The binder covers a largely helical surface of a bacterial YgjP-like metallopeptidase domain-containing protein, where aromatic side chains lie among histidines and charged residues.

Target sequence: MSNKEFKDRVLSWAKIINVNPKEIQIRKMKRKWASCSSNGRLSFNEELLCQSLEFIDYVIVHELLHLRYPTHNKMFKLMLDIYLKEAEKIK

Starting nanobody: QVQLQESGGGLVQAGGSLRLSCAASGSNFRDNDVGWYRQAPGKQREFVAISKAFSSLYAGSVKGRFTISRDNAKNTVYLQMNSLEPEDTAVYYCNVLEGGEGYWGQGTQVTVSA

Co-folded model of the target and the binder:
Amino acid sequence: MSNKEFKDRVLSWAKIINVNPKEIQIRKMKRKWASCSSNGRLSFNEELLCQSLEFIDYVIVHELLHLRYPTHNKMFKLMLDIYLKEAEKIK
Amino acid sequence: QVQLQESGGGLVQAGGSLRLSCAASGSNFRDNDVGWYRQAPGKQREFVAISKAFSSLYAGSVKGRFTISRDNAKNTVYLQMNSLEPEDTAVYYCNVLEGGEGYWGQGTQVTVSA
């Protein structure tokens, strides 16, 4: 998956979730798959672009949800599962 | 900071089984998704399985053969690997998806002989 295709996929998920990331970065990260800053910047490990779509979508939705739910509270966990079930339908 | 220790690797014949363990120390283990990843020589690290709060996700190549489970009381995640094939030979790593800095373990070698 190219950088452009990946960023477009993040923006598509952002529209579905109704959140607005301030910035989307793809960079080398040795120890994690992604991060979300308090300012709304999402950073993704470039190794993610080579993974299966199922894992890619899981990581994207997980990080986008932090724009609404800063912690892994009950609502974060519920909404993660809800949106990932939507990904299965869109296949 | 969460620290991770993989164990349970070894040499097994094709068709055999192994159970990997990922023991974690630190707070908030149960609030984080824990996954297994693997890297064969000369290959990129690939996703294997991840335990989410209410469900699990598997790579297509391991569905039906591998099962991830979690014991929050012991702060441990397990990967039960059945019907092992030579193509499953790799170093297996566990990790928490996020939490600031990455939390890669040292890995455990799984070798599946024909």
């Amino acid at each position: 998956m190219s950088n452009k295709e990946f960023k477009d996929r993040v923006l598509s998920w952002a529209k579905i979730i109704n959140v607005n990331p301030k910035e989307i970065q793809i960079r080398k990260m040795k120890r994690k798959w992604a991060s979300c800053s308090s300012n709304g910047r999402l950073s993704f490990n470039e190794e993610l672009l080579c993974q299966s779509l199922e894992f890619i979508d899981y990581v994207i939705v997980h990080e986008l949800l932090h724009l609404r739910y800063p912690t892994h509270n009950k609502m974060f966990k519920l909404m993660l599962d809800i949106y990932l079930k939507e990904a299965e339908k869109i296949k | 900071q969460v620290q991770l220790q993989e164990s349970g690797g070894g040499l097994v014949q094709a068709g055999g089984s192994l159970r990997l363990s990922c023991a974690a120390s630190g707070s908030n283990f149960r609030d984080n998704d824990v996954g297994w990843y693997r890297q064969a020589p000369g290959k990129q690290r690939e996703f294997v399985a991840i335990s989410k709060a209410f469900s699990s996700l598997y790579a297509g190549s391991v569905k039906g053969r591998f099962t991830i489970s979690r014991d929050n009381a012991k702060n441990t995640v397990y990967l039960q690997m059945n019907s092992l094939e030579p193509e499953d030979t790799a170093v297996y790593y566990c990790n928490v998806l996020e939490g600031g800095e990455g939390y890669w373990g040292q890995g455990t070698q799984v070798t599946v002989s024909a």

All structures and binding effects described here come from computer prediction, and none was measured at the bench. Residues are numbered sequentially along each chain, without an antibody numbering scheme. Each step edits the reference, meaning the best binder so far, and is compared with it.

What happens with E98Q, which removes a negative charge from the binder's CDR3?

Prediction: Computed binding holds level, and the starting design remains the reference. Glutamine avoids the like charge of target E63 but gives up hydrogen bonds to target H66 and H72. The relief and the loss may roughly cancel.

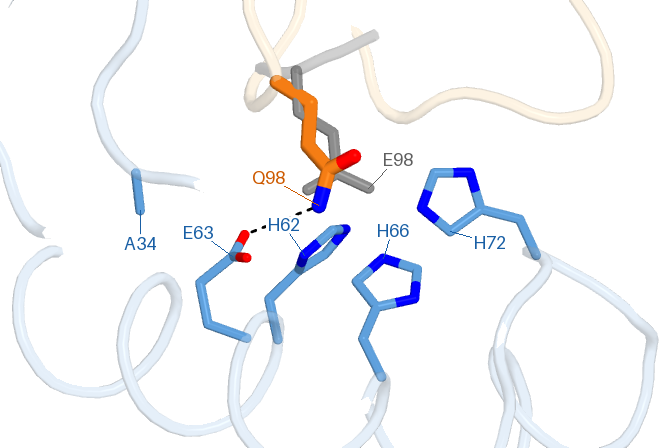
E98Q is shown with the old side chain in gray, the new one in orange and target residues, including H62, E63, H66 and H72, in blue. Each close-up shows one of several predicted models, with close polar atoms joined by dashes; only those that persist from model to model count as bonds in the text.

What does L97Y do at the neighboring CDR3 position?

Prediction: Computed binding goes up, and Y97 joins the reference. Tyrosine keeps leucine's contacts with target W33, Y58 and H62 and adds a hydrogen bond to target E63. A ring with a polar tip seems well suited to an aromatic patch bordered by an acid.

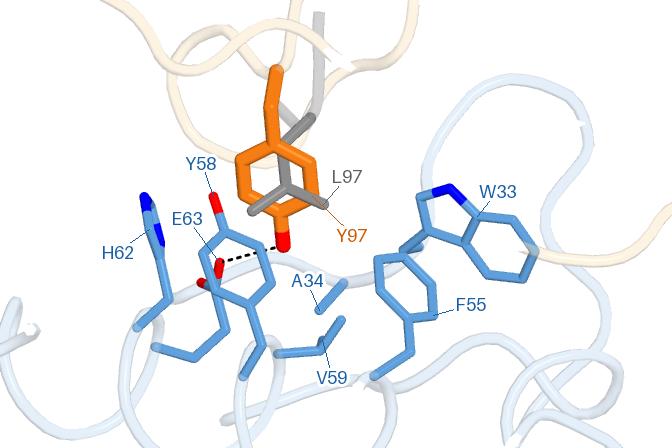
L97Y is shown among target W33, Y58, H62 and E63.

Suppose K52Y in CDR2 is combined with the reversal Y97L?

Prediction: Computed binding is about the same, so neither edit is kept. Binder position 52 trades its salt bridge with target D81 for contact with target L80, while position 97 loses target W33 and E63. Since tyrosine was preferred at 97, Y52 may be compensating for its removal.

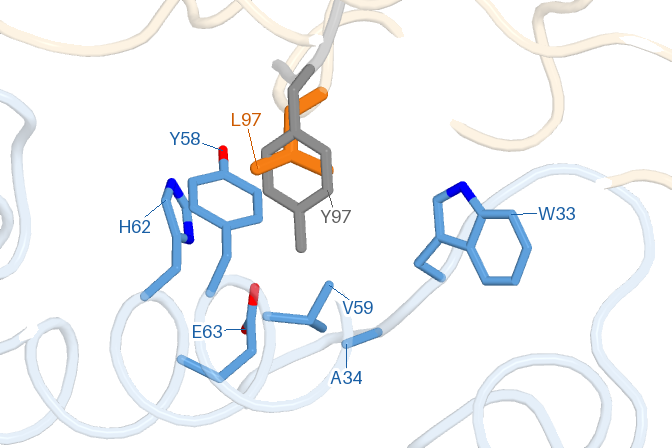
Y97L is shown with target W33, Y58, H62 and E63.

How does the binder respond to D33E, a longer acid in CDR1?

Prediction: Computed binding stays steady, and the reference keeps D33. Either acid rests against target Y58 and hydrogen-bonds to it, so the extra length appears to add nothing.

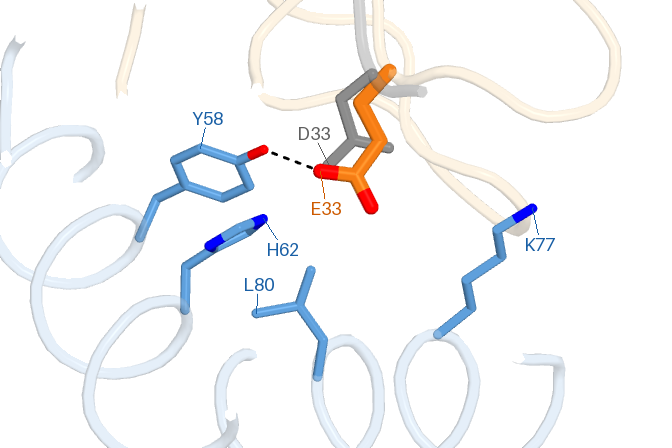
D33E is shown near target Y58 and H62.

What follows from S55Y in CDR2 together with G100D in CDR3?

Prediction: Computed binding goes down sharply, and both edits are dropped. Binder Y55 touches target D81 without serine's hydrogen bond, and its CDR2 neighbors lose contact with target K77 and L78. Binder D100 bonds to target H66 but brings a negative charge close to target E63. Either disturbance could be responsible.

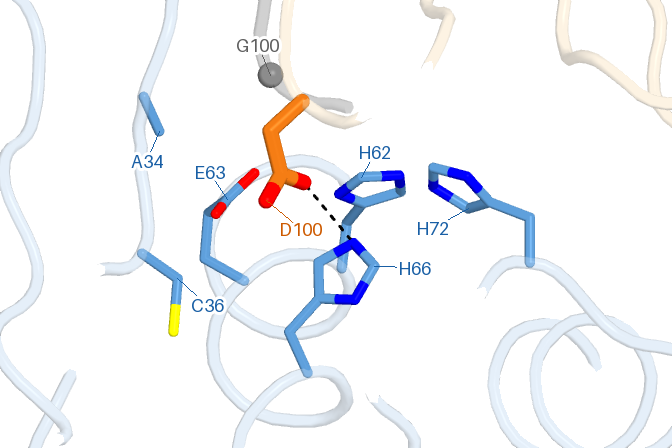
G100D is shown with target H62, E63, H66 and H72.

Where do the CDR2 edits I50T and K52D lead?

Prediction: Computed binding goes far down, leaving the reference as it was. Binder I50 and K52 both lie against target Y58 in the reference, and the lysine pairs with target D81. The edited binder cannot be placed reliably, so repulsion between its D52 and that target acid is only a plausible guess.

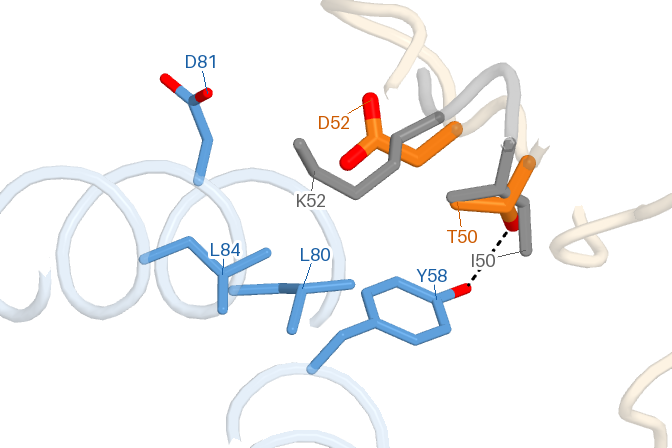
K52D and I50T are shown with target Y58, L80, D81 and L84.

What about A53P and F54Y, further along CDR2?

Prediction: This pair sends computed binding up, and both edits are carried forward. Proline touches target K77 as alanine did, while tyrosine keeps target K77 and L78 but loses D81. These contacts do not explain the gain. Proline might stiffen the loop, though neither edit is tested alone.

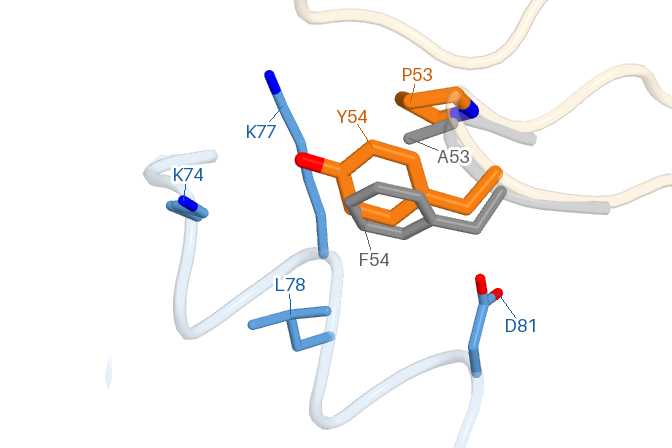
F54Y and A53P are shown beside target K74, K77, L78 and D81.

How does Y103G, which removes a ring from CDR3, fare?

Prediction: Computed binding goes up, and G103 enters the reference. The tyrosine had no lasting hold on the target, and glycine merely grazes target R31. Binder Y97 now also presses against target E63, so losing the bulk may let the loop settle more closely.

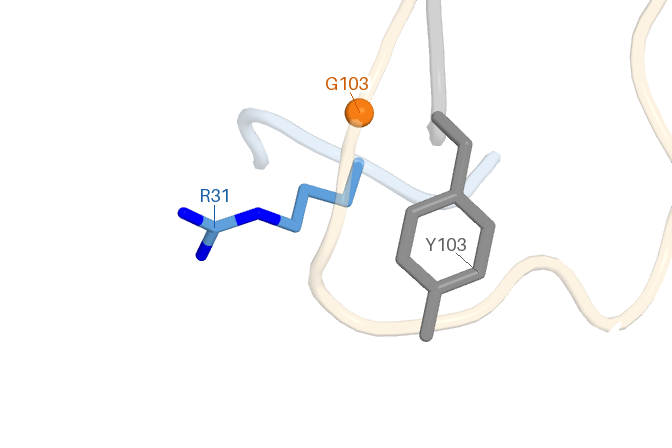
Y103G is shown near target R31, with the old binder laid onto the new pose.

What comes of E101L, exchanging a CDR3 acid for a hydrophobic side chain?

Prediction: Computed binding goes down steeply, so E101 stays. Glutamate makes no consistent target contact, and leucine only brushes target R31, which leaves the drop unexplained by contacts. The acid may matter for the loop's shape or its interaction with water.

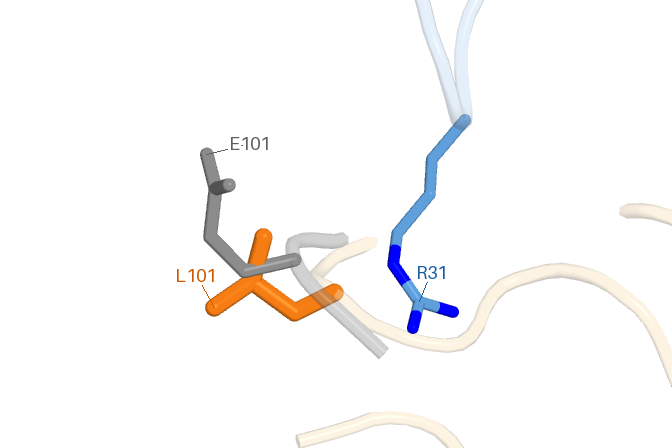
E101L is shown near target R31.

What if Y54L in CDR2 and Y97D in CDR3 are made together?

Prediction: Computed binding goes down, and the reference retains both tyrosines. Leucine preserves the contacts with target K77 and L78. Aspartate gives up the snug fit against target W33, Y58, V59 and H62, along with the hydrogen bond to target E63. That makes binder position 97 the likelier cause, although the step does not isolate it.

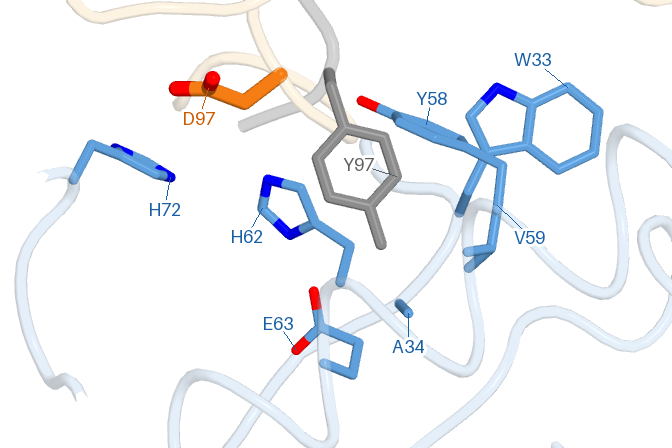
Y97D is shown among target W33, Y58, V59, H62 and E63.

What is the effect of S55P in CDR2 with E101Y in CDR3?

Prediction: The pair takes computed binding down and is set aside. Binder Y101 gains contact with target R31, but proline lacks serine's hydrogen bond to target D81, and binder Y54 comes away from target K77 and L78. Proline may distort CDR2 here, or losing the acid at 101 may again be costly.

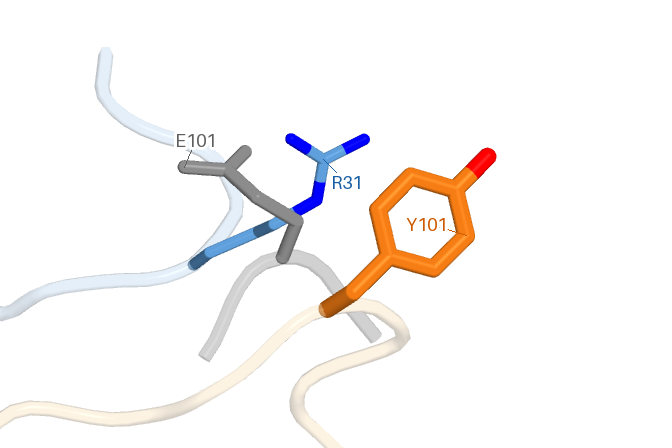
E101Y is shown beside target R31.

What happens when Y97F removes just a hydroxyl from CDR3?

Prediction: Computed binding goes down, and Y97 remains. Phenylalanine still meets target W33, Y58, V59 and H62, but it neither touches nor bonds to target E63. This single edit suggests that the hydroxyl contributes something the ring alone cannot.

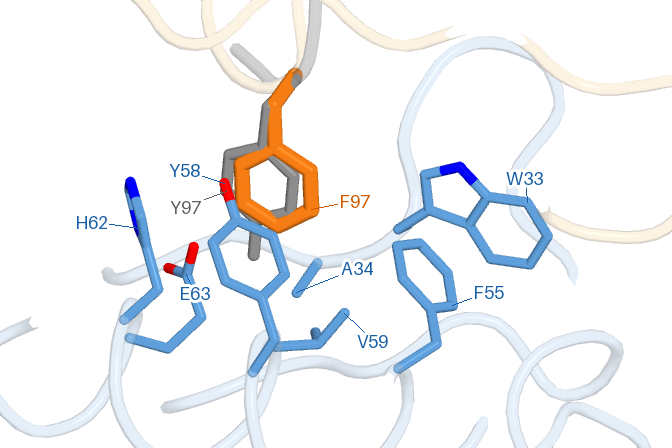
Y97F is shown with target W33, Y58, V59, H62 and E63.

How about I50V, which shortens a CDR2 side chain?

Prediction: Computed binding is essentially unchanged, and the reference keeps I50. Valine reaches target Y58 just as isoleucine does, so either branched hydrophobic residue seems adequate.

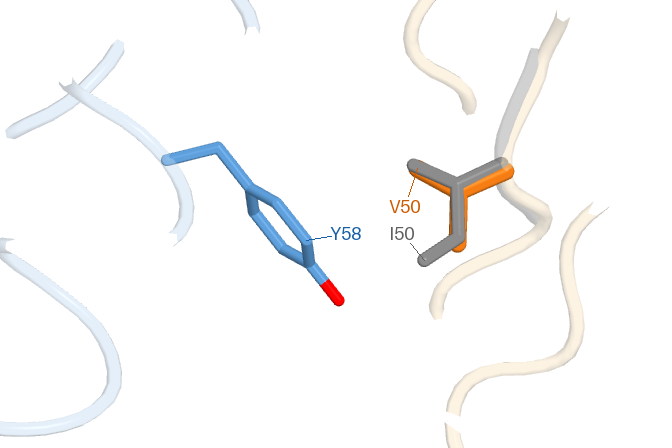
I50V is shown next to target Y58.

What results from pairing D33V in CDR1 with K52Y in CDR2?

Prediction: Computed binding goes down, and neither edit is adopted. Valine loses the hydrogen bond to target Y58. Binder Y52 keeps lysine's nonpolar contacts, but target D81 loses both its salt bridge and its hydrogen bond from binder S55. K52Y was tolerated earlier, which points tentatively to D33V.

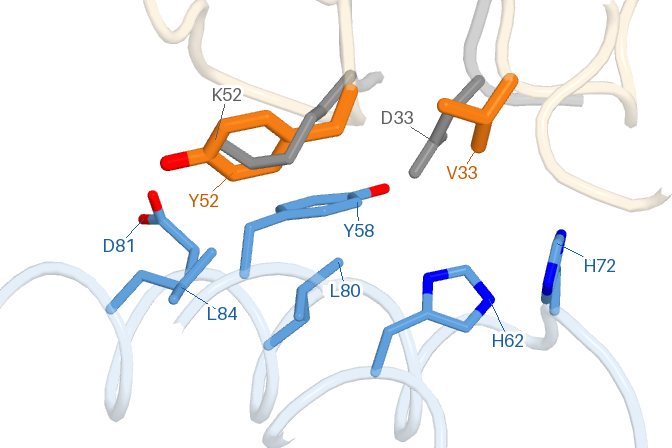
K52Y and D33V are shown with target Y58, H62, L80, D81 and L84.

And if K52Y comes with L57I, also in CDR2?

Prediction: Computed binding goes up, making this pair part of the reference. Binder Y52 lies against target Y58, L80, D81 and L84, and it hydrogen-bonds to D81 as binder S55 lets go. Isoleucine keeps leucine's contacts with target E54 and Y58. The visible changes center on the tyrosine, but the credit belongs to the pair.

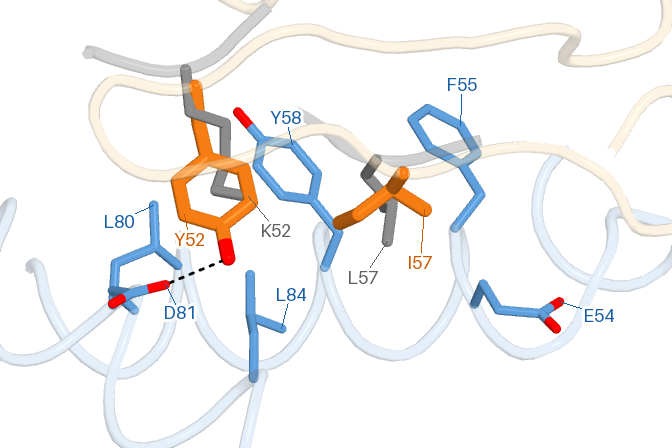
K52Y and L57I are shown with target E54, Y58, L80, D81 and L84.

How do I50V in CDR2 and E98Y in CDR3 behave together?

Prediction: Computed binding goes down, and the reference stands. Valine still touches target Y58. Tyrosine removes the charge near target E63, keeps the bond to target H72 and adds contacts with target H62 and H66. Binder Y97, however, loses target W33. That also happened with I50V alone at no cost, so the contacts offer no clear explanation.

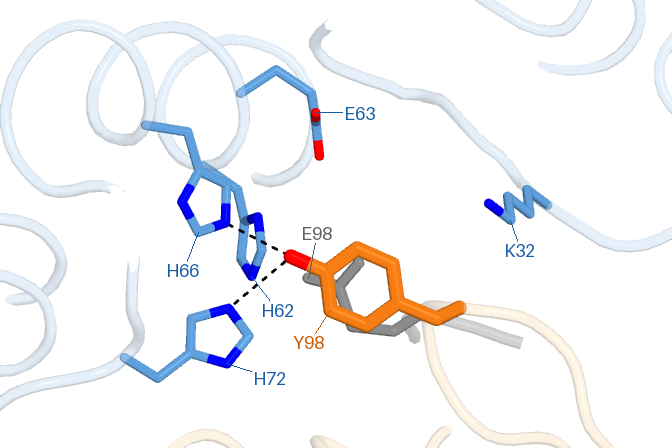
E98Y is shown among target H62, E63, H66 and H72.

What does Y52W, a larger ring in CDR2, bring?

Prediction: With tryptophan, computed binding goes down, so Y52 stays. The new ring covers the same target residues, Y58, L80, D81 and L84, but makes no hydrogen bond to D81. Tyrosine's advantage probably lies in combining coverage with that bond.

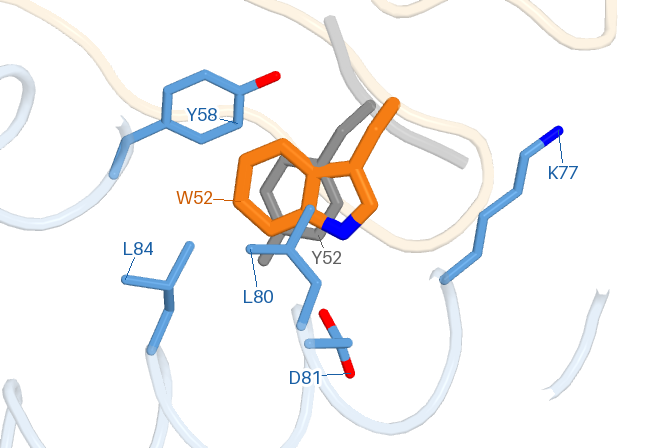
Y52W is shown with target Y58, L80, D81 and L84.

What happens with S55R in CDR2 and N95Y in CDR3?

Prediction: Computed binding goes down, and both edits are discarded. The original residues make only glancing contacts, whereas arginine forms salt bridges with target D81 and E88 and tyrosine meets target W33. Meanwhile, the binder's framework Y37 loses target W33 and F55. Binder Y95 may displace it, costing more than the new contacts repay.

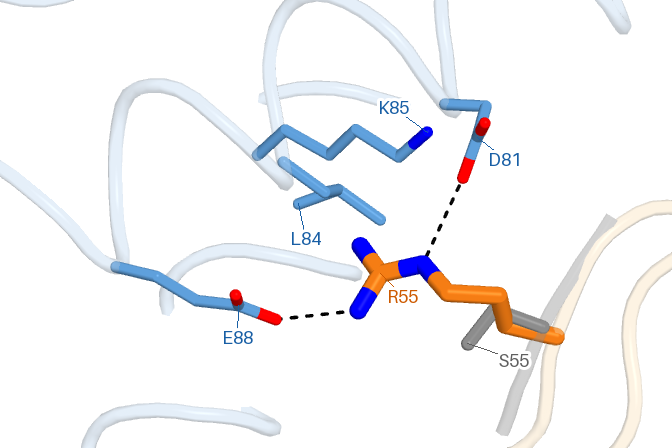
S55R is shown near target D81, L84, K85 and E88.

The best design overall carries K52Y, A53P, F54Y, L57I, L97Y and Y103G. Its computed binding is far above that of the starting nanobody, and its interface is predicted with confidence.

Final sequence: QVQLQESGGGLVQAGGSLRLSCAASGSNFRDNDVGWYRQAPGKQREFVAISYPYSSIYAGSVKGRFTISRDNAKNTVYLQMNSLEPEDTAVYYCNVYEGGEGGWGQGTQVTVSA

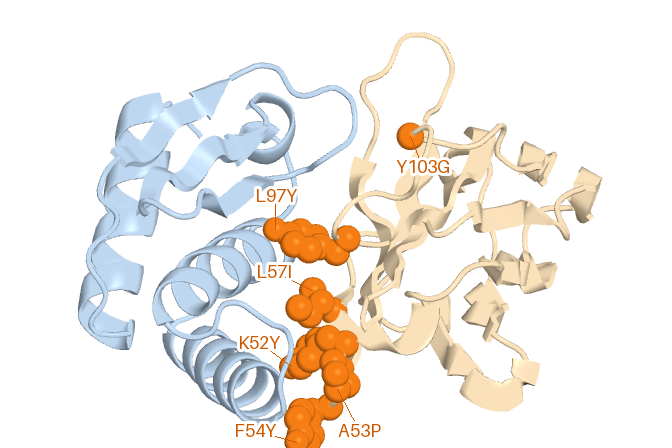
The whole final complex is shown with the target in pale blue, the binder in pale orange and the side chains that differ from the start as orange spheres.

For this target, the predictions favor rings that cover nonpolar surface while offering a hydroxyl to a nearby acid. Binder Y97 does this against target W33, Y58, V59 and H62, bonding to E63. Binder Y52, introduced with I57, does it against target Y58, L80 and L84, bonding to D81.

Around those tyrosines, the favored binder has an acid at 33 and a branched hydrophobic residue at 50, both facing target Y58. It also has the P53 and Y54 pair against target K77, E98 beside target H72, glutamate at 101 and glycine at 103. Its framework residues Y37, F47 and W104 together cover target W33 and F55.

The predictions argue against losing the hydroxyl at binder position 97, tryptophan at 52 and leucine at 101. With less certainty, because the edits came in pairs, they also disfavor aspartate at 52, 97 or 100, replacing S55, and added bulk that gains contacts while disrupting those the framework already makes.